Shaping an antibody against an Arthrobacter ABM domain protein

The target is an ABM domain-containing protein from an unclassified Arthrobacter, possibly one domain of it, and the binder is an antibody Fv. Every structure and ranking here is an in silico prediction, with binding judged from a model's interface score and never measured.

The target sequence: MFARVSTYQPGPDSSGAPTDDTVSRVLQLPGCLGIYYLLGKDSKSLSITLWEDEAALAGSQEAAAKIRTETSAEQHMQILGVEEFEVLTRQLKD

The starting design: VH: QVQLQQPGAELVRPGASVKLSCKASGYDFDKFFMNWFKQRPDQGLEWIGRIHPLVGATHYNQKFKDKAILTVDRSSSTAYMQLSSLTSEDSAVYYCTRLFGGLRPEYTSSYWGQGTSVTVSS VL: DVVMTQTPLSLPVSLGDQASISCRSSQTLQDSNGNTYLHWYLQKPGQSPKLLIYKASNRASGVPDRFSGSGSGTDFTLKISRVEAEDLGVYFCSQSHEFPMTFGGGTKLEIK

Co-folded model of the target and the binder:
């Protein structure tokens, strides 16, 4: 399982919320297992997308980058960084 | 039917503090930044700062950092701004606002409270 | 802070006239994606400001097509093709490109 972590800074006129369309577009990408969207007390936000394997992570790079660029422009967010990880441990309660 | 409800006026003494309220309805209060603006007669609007209700994340205009404190009560969908050490320069109309955020039709409208007129007099 | 300069401060018109309001910023309001974070508001007497034009040229919901915005970089114009009585009030330009958001001093549109 792999993750892509994107970090954002909301601009002055940003609403502060992702659209439902953005979430749906990401979830439809082949091999996408899910998404978390996080907001920190320092006003930075993160998206964490989960991918079933390294091939799905790599194969999604162009489409995910396009969604990220379009959504950030629409919502007036600055993209601060994009990082990729292999998931070491995943455990969720029901 | 988004509404931001503010009291009409506050009369306060110099050196005191005042806590202004902004009650939101018609949308998910936790999801969107709440912004605050100051308007004095014969002057344009000044942005004070914003708060995200979900986590309490704030961003202040540096000019207001030591004047204003933004808070929320999520259970009542109410945003607050406390102004401290009041002087005549703080006499103004104060607005709470949910700003637009994108090019989509549902986000191209901004919603403003009716404003609270604060008068600082001895 | 980004300084926003509006001209004129007062604009007397007759109903049916064309009106033109200028706004100038101390630095570019265009980001690397080509978006321009210049907005226009109308404040009628006794009312809160209402968004009129966003991102230099886009009309907000419910705004009549007699309102148009133009300009790029640092130099912007709001035009009203035929002034109606409901258009009277104070017009503000604003920028949201940089923190803090800043506003022009206003232009009062009034009857001659």
């Amino acid at each position: 399982m792999f993750a892509r972590v994107s970090t954002y800074q909301p601009g002055p006129d940003s609403s502060g919320a992702p659209t439902d369309d953005t979430v749906s577009r990401v979830l439809q990408l082949p091999g996408c297992l899910g998404i978390y969207y996080l907001l920190g007390k320092d006003s930075k936000s993160l998206s964490i997308t989960l991918w079933e394997d390294e091939a799905a992570l790599a194969g999604s790079q162009e489409a995910a980058a396009k969604i990220r660029t379009e959504t950030s422009a629409e919502q007036h967010m600055q993209i601060l960084g994009v990082e990729e990880f292999e998931v070491l441990t995943r455990q969720l309660k029901d | 039917q988004v509404q931001l409800q503010q009291p009409g006026a506050e009369l306060v003494r110099p050196g005191a503090s005042v806590k202004l309220s902004c009650k939101a309805s018609g949308y998910d209060f936790d999801k969107f930044f709440m912004n605050w603006f100051k308007q004095r007669p014969d002057q344009g609007l000044e942005w004070i700062g914003r708060i995200h209700p979900l986590v309490g994340a704030t961003h202040y205009n540096q000019k207001f950092k030591d004047k204003a404190i933004l808070t929320v009560d999520r259970s009542s969908s109410t945003a607050y701004m406390q102004l401290s050490s009041l002087t005549s320069e703080d006499s103004a109309v104060y607005y709470c606002t949910r700003l637009f955020g994108g090019l989509r039709p549902e986000y191209t409208s901004s919603y403003w409270g009716q404003g609270t007129s604060v008068t600082v007099s001895s | 802070d980004v300084v926003m300069t509006q001209t004129p401060l007062s604009l007397p018109v007759s109903l049916g006239d064309q009106a033109s309001i200028s706004c100038r910023s101390s630095q570019t309001l265009q980001d690397s994606n080509g978006n321009t974070y210049l907005h226009w508001y109308l404040q009628k007497p006794g009312q809160s400001p209402k968004l009129l034009i966003y991102k230099a040229s886009n009309r907000a919901s419910g705004v009549p097509d007699r309102f148009s915005g133009s300009g790029s970089g640092t130099d912007f114009t709001l035009k009203i093709s035929r002034v109606e009585a409901e258009d009277l009030g104070v017009y503000f330009c604003s920028q949201s490109h940089e923190f803090p958001m800043t506003f022009g001093g206003g232009t009062k549109l009034e009857i001659k």

Numbering runs sequentially along each chain. Antibody residues are marked heavy-chain or light-chain, and unmarked residues belong to the target.

The starting design sits over the target loop running from Pro10 to Ala17. Heavy-chain Phe32 and Phe33 lie against Ser15, and heavy-chain Arg50 hydrogen-bonds to the backbone from Pro10 to Pro12. Light-chain Phe99 and Met101 cover Pro12, while light-chain Ser96 bonds to Asp13. Around the edges, heavy-chain His52 meets Leu39, heavy-chain Arg104 forms a salt bridge with Asp21, and light-chain Tyr37 rests on His76. Each round makes one or more swaps in the best design so far, the incumbent.

1. What happens with heavy-chain A57S+F100H and light-chain F99W? The design ranks lower than the start. Heavy-chain Ser57 meets Lys41 as the alanine did, and light-chain Trp99 covers Gly11 and Pro12 as the phenylalanine did. Heavy-chain His100 only grazes Asp13, where the old ring sat firmly. Any of the swaps could be responsible.

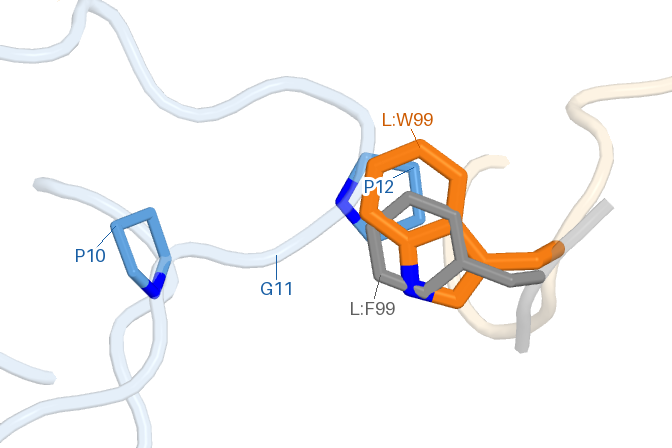
Light-chain F99W beside Pro10, Gly11 and Pro12, with the old side chain gray, the new one orange and target residues blue. The close-ups each come from a single predicted structure, whose polar contacts are dashed; the text counts only contacts that most of the models share.

2. How does heavy-chain A57S+F100H do alone? It ranks about level, so the start remains the incumbent. Heavy-chain Ser57 keeps the Lys41 contact, and heavy-chain His100 brushes Asp13 and Ser15. This suggests that the tryptophan was the burden in round 1, at least in that combination.

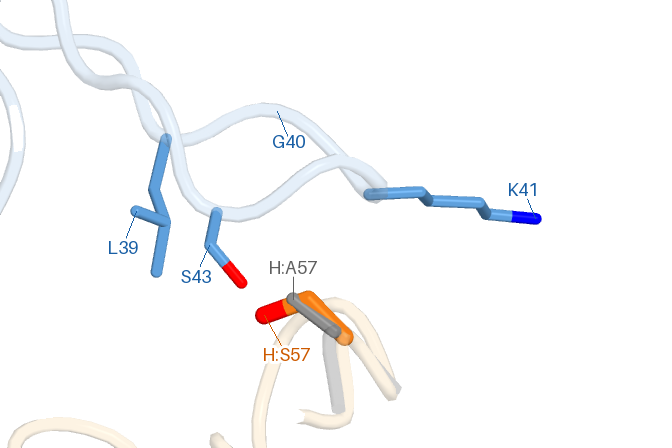
Heavy-chain A57S near Leu39, Lys41 and Ser43.

3. What about heavy-chain H52Y+Y107D with light-chain F99W? This ranks higher and becomes the incumbent. Heavy-chain Tyr52 stays on Leu39, while heavy-chain Asp107 gives up the tyrosine's contact with Thr19. Light-chain Trp99 now hydrogen-bonds to the Pro10 backbone, which phenylalanine, lacking a ring NH, cannot do.

The pose also shifts: heavy-chain Phe32 leaves the loop, heavy-chain Phe33 reaches Leu39, and heavy-chain Arg50 gains bonds to Ser43 and the Ser14 backbone. The credit belongs to the set, and all three swaps carry forward.

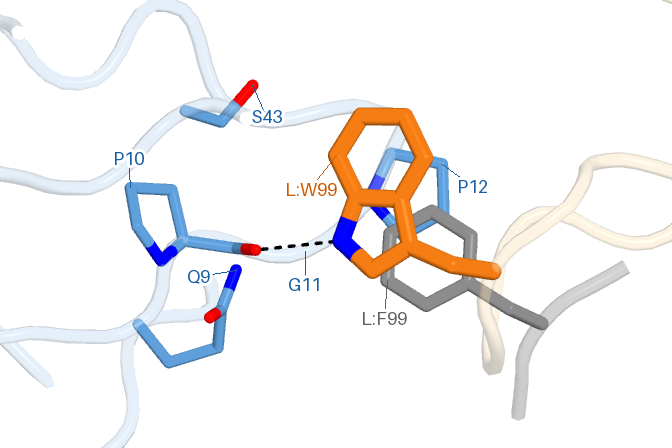
Light-chain F99W alongside Pro10, Gly11, Pro12 and Ser43.

4. Where does heavy-chain G102Y with light-chain Y37S land? Far lower than the incumbent. Heavy-chain Tyr102 lies against His76, where the glycine only skimmed Asp13, but light-chain Ser37 loses the old tyrosine's hold on both residues. Heavy-chain Arg50 also drops its Ser14 bond. A ring supplied from the other chain appears to be no substitute.

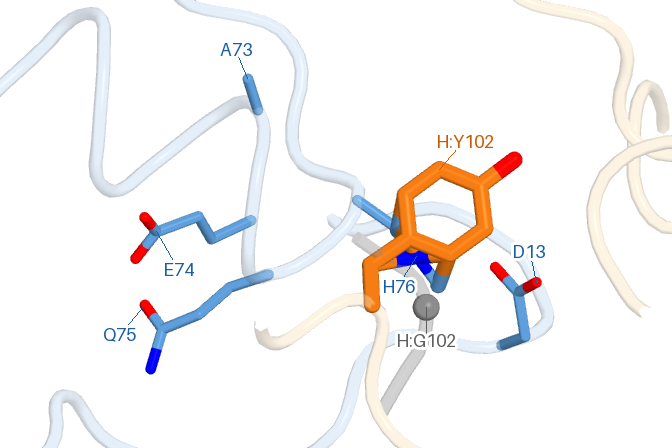
Heavy-chain G102Y near Asp13, Glu74 and His76, with the old binder laid onto the new pose.

5. How does heavy-chain F100I fare? It is inferior by the score. The phenylalanine had only a faint contact with Asp13, and isoleucine has no steady one. Further away, heavy-chain Arg50 loses Ser43, and heavy-chain Thr58 and His59 lose Asp42. The flat ring may support the pose in a way that a branched side chain cannot.

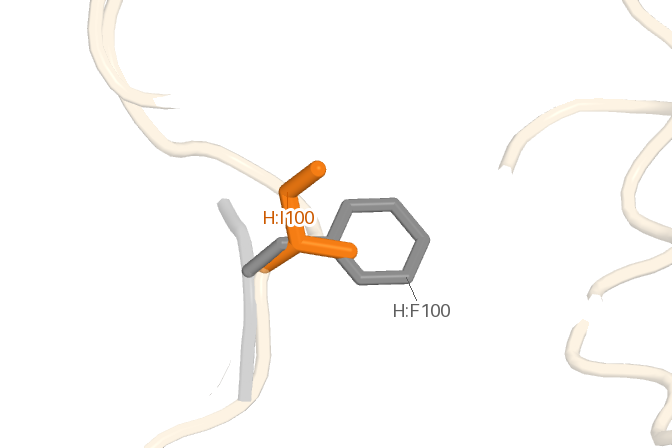
Heavy-chain F100I, with the old binder laid onto the new pose and no target residue close enough to draw.

6. What does heavy-chain L103V do? The design ranks much lower. Leucine just grazed Gln75, whereas valine makes a backbone-to-backbone hydrogen bond with Glu74. Meanwhile heavy-chain Phe33, Arg50 and Thr58 lose their links to Leu39, Ser43 and Asp42, respectively. A gain beside the target's helix seems to come at the expense of the Leu39 to Ser43 stretch.

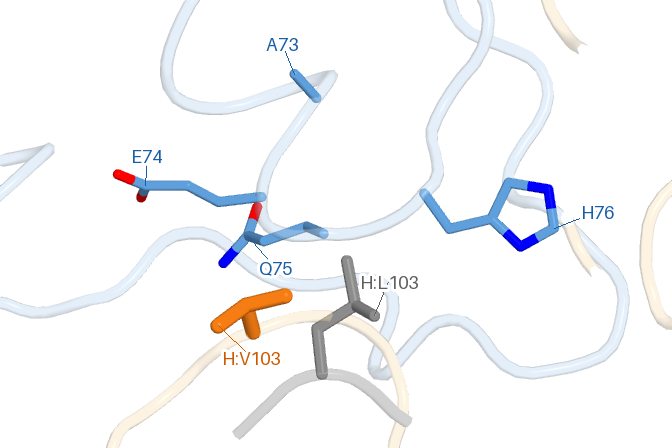
Heavy-chain L103V beside Ala73, Glu74, Gln75 and His76.

7. And heavy-chain G102R? It ranks lower. Arginine trades the glycine's light touch on Asp13 for equally faint ones on Ser15 and Thr19, and finds no salt bridge. The contacts explain little, though the loop may need glycine's flexibility here.

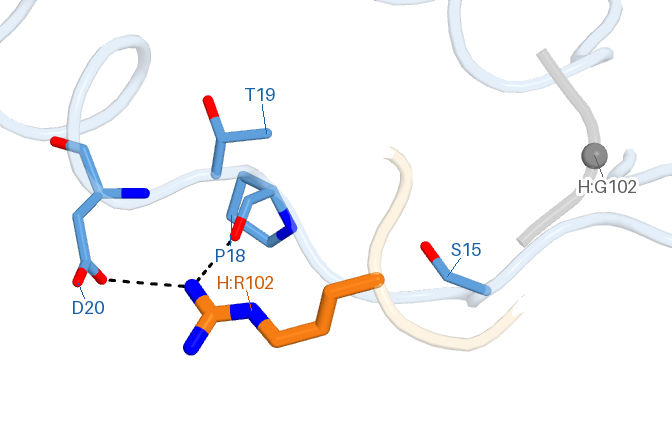
Heavy-chain G102R near Ser15, Thr19 and Asp20, with the old binder laid onto the new pose.

8. What comes of heavy-chain L54G with light-chain S96T+W99Y? The result is inferior by the score. Heavy-chain position 54 has no steady contact before or after. Light-chain Thr96 keeps the Asp13 bond and adds one to His76, and light-chain Tyr99 bonds to the Gly11 backbone as well as Pro10. However, the same Leu39, Ser43 and Asp42 links disappear as in round 6, and new contacts with Lys41 and Ser43 apparently fail to compensate.

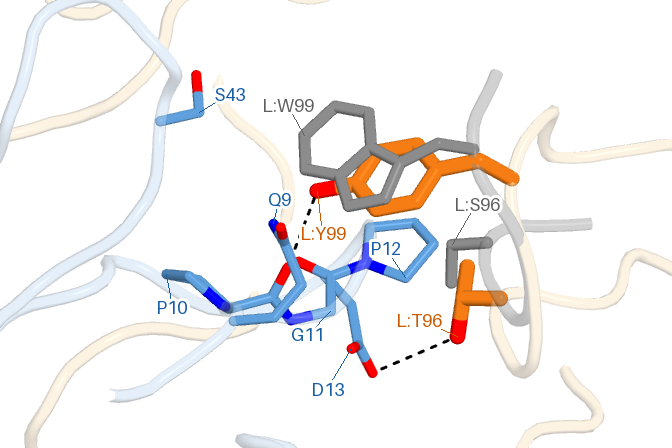
Light-chain W99Y and S96T along Pro10, Gly11, Pro12 and Asp13.

9. How does heavy-chain Y52M pair with light-chain N35F? The pair ranks lower. Heavy-chain Met52 keeps Leu39 and adds Gly16, and light-chain Phe35 settles on Ala73, which the asparagine only brushed. The pose moves, reviving some of the starting contacts with Ser15 and Pro10, while heavy-chain Arg50 loses Ser14 and Ser43. Either swap might drive that movement.

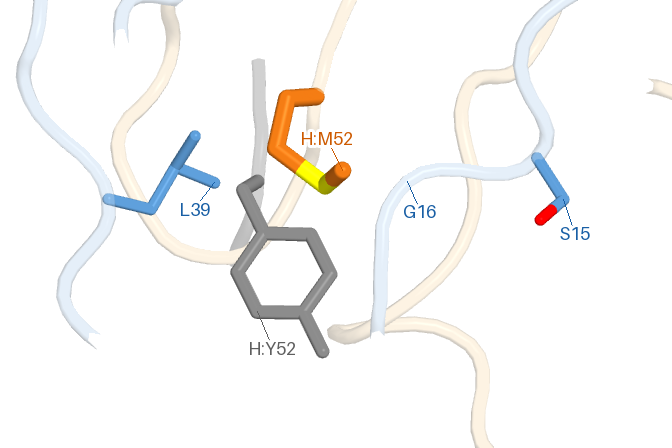
Heavy-chain Y52M beside Ser15, Gly16 and Leu39.

10. What is the effect of heavy-chain F100D? It comes out inferior by the score. Aspartate skims Asp13 as the phenylalanine did, but puts one negative charge near another. Bonds to Asp42 and Ser43 also go. Since isoleucine lost much the same contacts, the missing ring may matter as much as the charge.

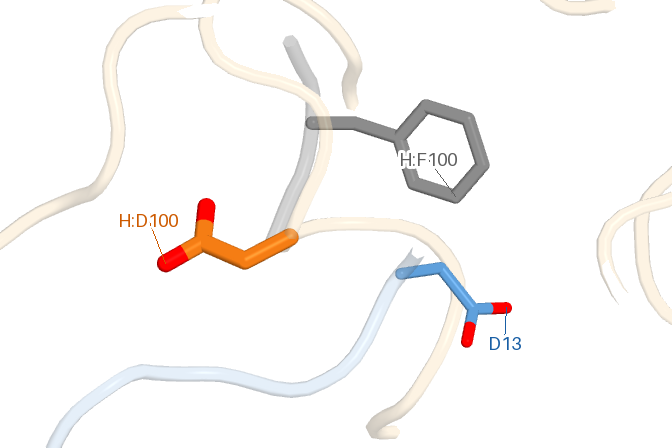
Heavy-chain F100D next to Asp13.

11. What about heavy-chain G102Y+R104N with light-chain Y37N? This ranks far lower. Heavy-chain Tyr102 lies against Glu74 and His76, and heavy-chain position 104 has no steady contact with either side chain. Light-chain Asn37 abandons Asp13 and His76. Other residues move onto His76, but as in round 4 they do not seem to replace the original tyrosine.

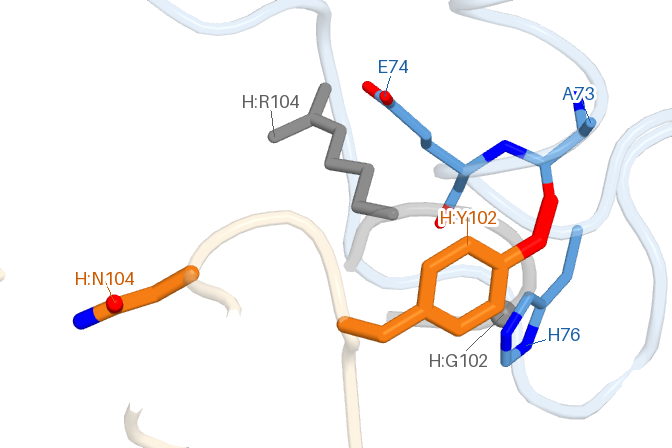
Heavy-chain G102Y+R104N near Ala73, Glu74 and His76, with the old binder laid onto the new pose.

12. How does light-chain W99L compare? It is far inferior by the score. Leucine keeps Pro12 but loses Gly11 and the hydrogen bond to the Pro10 backbone. The pose shifts, taking heavy-chain Phe33 off Ser15 and Leu39. In this arrangement the loop probably needs the tryptophan's broad face, its hydrogen-bond donor, or both.

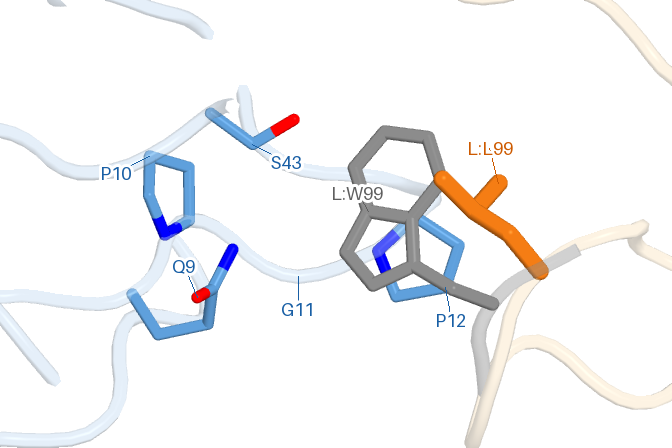
Light-chain W99L beside Pro10, Gly11 and Pro12.

13. What does light-chain Y37F change? The design ranks lower. Phenylalanine rests against Asp13 and His76 just as tyrosine did, so the contacts do not account for the drop. Only the hydroxyl is missing, and it may suit these polar neighbours.

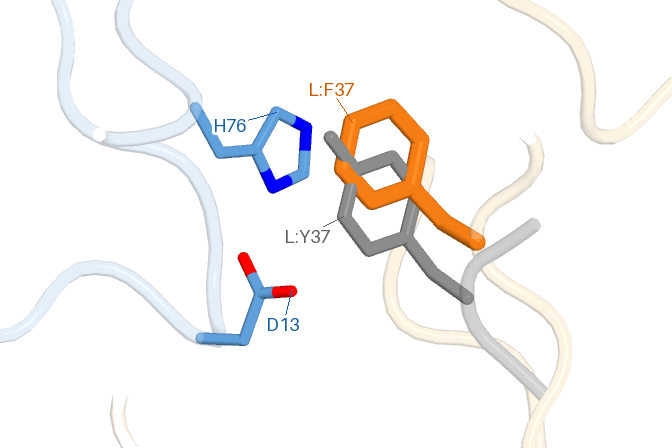
Light-chain Y37F with Asp13 and His76.

14. Where does heavy-chain L103R+R104N with light-chain W99L end up? Much lower. The complex has no reliable predicted arrangement, so the new contacts cannot be read. Losing light-chain Trp99 and its grip on Pro10 to Pro12 was already costly in round 12, and the share of the other swaps is unknown.

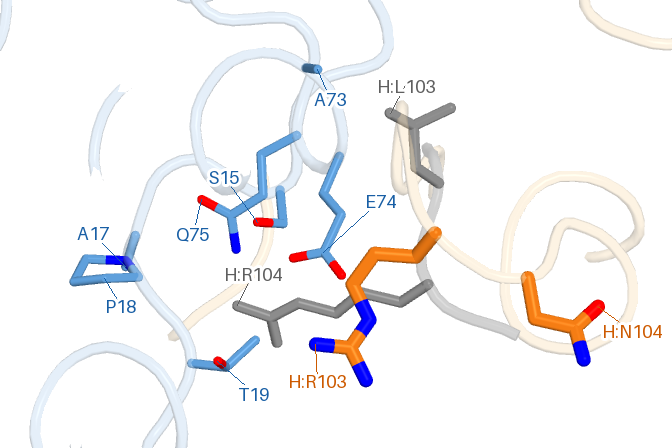
Heavy-chain L103R+R104N with Ser15, Thr19, Glu74 and Gln75.

15. What happens with heavy-chain G101F? It is superior by the score and carries forward in the new incumbent. The glycine had no steady contact, whereas phenylalanine lies against Asp13 and its backbone hydrogen-bonds to Asp13 and His76. Heavy-chain Phe33 and Tyr52 gain Gly16, although light-chain Tyr37 loses Asp13. The new residue plausibly fills spare room while positioning its backbone to bridge two parts of the target.

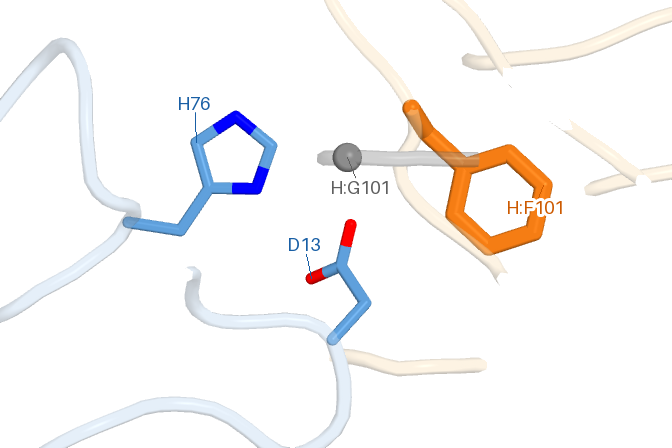
Heavy-chain G101F by Asp13 and His76, with the old binder laid onto the new pose.

16. How does heavy-chain A57S+F100H do on this incumbent? It ranks higher, and both swaps are kept. Heavy-chain Ser57 touches Leu39 as the alanine did. Heavy-chain Phe100 had rested on Ser15 and His76, while the histidine meets Ser15 and Gln75 and hydrogen-bonds to Glu74 and to the Asp13 and Glu74 backbones. Heavy-chain Leu103 also settles onto Ala73 and Glu74.

Histidine keeps a flat ring and adds polar atoms, which may suit this spot, but neither swap is tested alone. The pair was neutral in round 2, so its value appears to depend on the intervening changes.

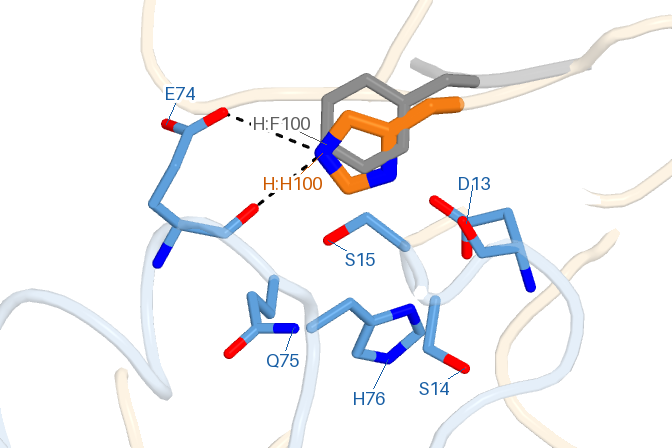
Heavy-chain F100H among Asp13, Ser15, Glu74 and Gln75.

17. What follows from heavy-chain F33L+L99I with light-chain S96N? The design ranks far lower. Heavy-chain Leu33 lies along Asp13 to Ser15, giving up the phenylalanine's reach to Gly16 and Leu39. Heavy-chain Ile99 grazes Asp13 as before, and light-chain Asn96 keeps the Asp13 bond and adds Pro12. Heavy-chain Ser57 also leaves Leu39. Weaker coverage of Leu39 is a possible cause, though the swaps cannot be separated.

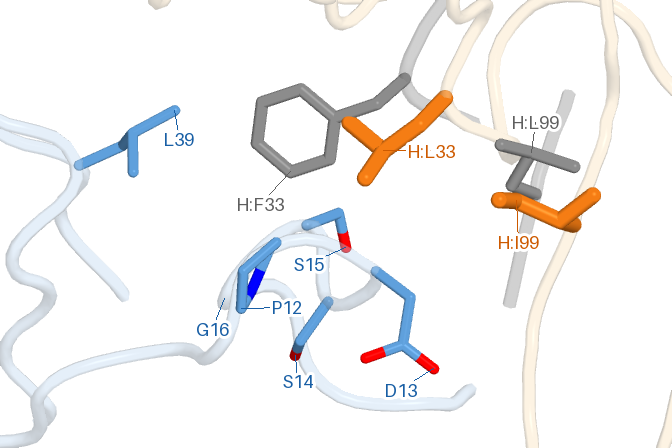
Heavy-chain F33L+L99I near Asp13, Ser15, Gly16 and Leu39.

18. And heavy-chain Y52R? It is far inferior by the score. Arginine keeps Leu39 and bonds to the Ser15 backbone, but loses Gly16. Heavy-chain His100 lets go of Glu74, and heavy-chain Arg50 loses a bond to Ser14. A long, charged side chain probably fits beside the hydrophobic Leu39 less well than a tyrosine ring.

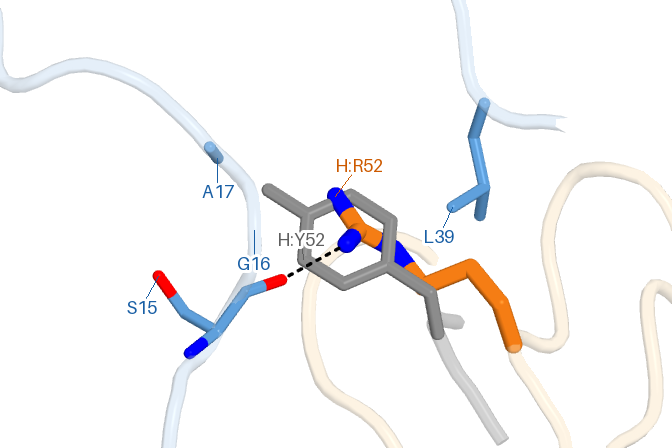
Heavy-chain Y52R beside Ser15, Gly16 and Leu39.

The best design overall is the one from round 16, carrying heavy-chain H52Y+A57S+F100H+G101F+Y107D and light-chain F99W. It ranks far higher than the start, and its interface is predicted with confidence.

The final design: VH: QVQLQQPGAELVRPGASVKLSCKASGYDFDKFFMNWFKQRPDQGLEWIGRIYPLVGSTHYNQKFKDKAILTVDRSSSTAYMQLSSLTSEDSAVYYCTRLHFGLRPEDTSSYWGQGTSVTVSS VL: DVVMTQTPLSLPVSLGDQASISCRSSQTLQDSNGNTYLHWYLQKPGQSPKLLIYKASNRASGVPDRFSGSGSGTDFTLKISRVEAEDLGVYFCSQSHEWPMTFGGGTKLEIK

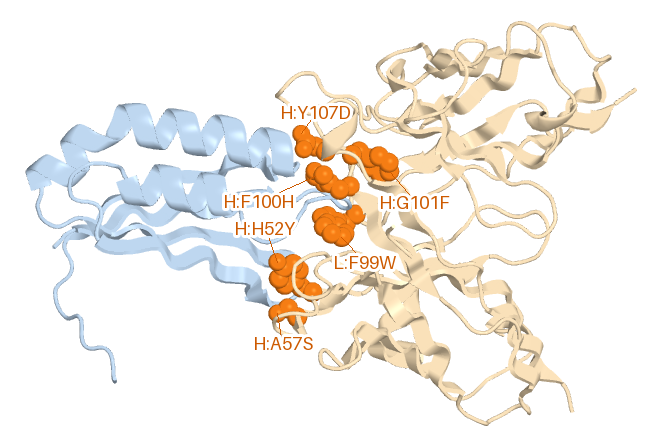
The whole final complex, with the target pale blue, the binder pale orange and side chains that differ from the start as orange spheres.

What does this target want from a binder? The predictions favor holding its Pro10 to Gly16 loop while also engaging Leu39 to Ser43 and Ala73 to His76. On the loop, that means a broad ring with a hydrogen-bond donor at light-chain Trp99, a small polar side chain at light-chain Ser96, and a residue that covers Asp13 at heavy-chain Phe101.

Beside Leu39, the favored design has aromatic rings at heavy-chain Phe33 and Tyr52, with heavy-chain Arg50, Thr58 and His59 supplying hydrogen bonds to Asp42 and Ser43. On the other flank, it has a polar ring at heavy-chain His100, leucine at heavy-chain 103 and tyrosine, hydroxyl included, at light-chain 37. Heavy-chain Asp107 sits close to the like-charged Glu74 and is never tested alone, so its own value is uncertain.

The predictions argue against bulk in place of heavy-chain Gly102, isoleucine or aspartate at heavy-chain 100, valine at heavy-chain 103, arginine at heavy-chain 52 and leucine at light-chain 99. They also favor judging each swap by the whole interface, because a new local contact often comes with the loss of others around Leu39, Asp42 and Ser43.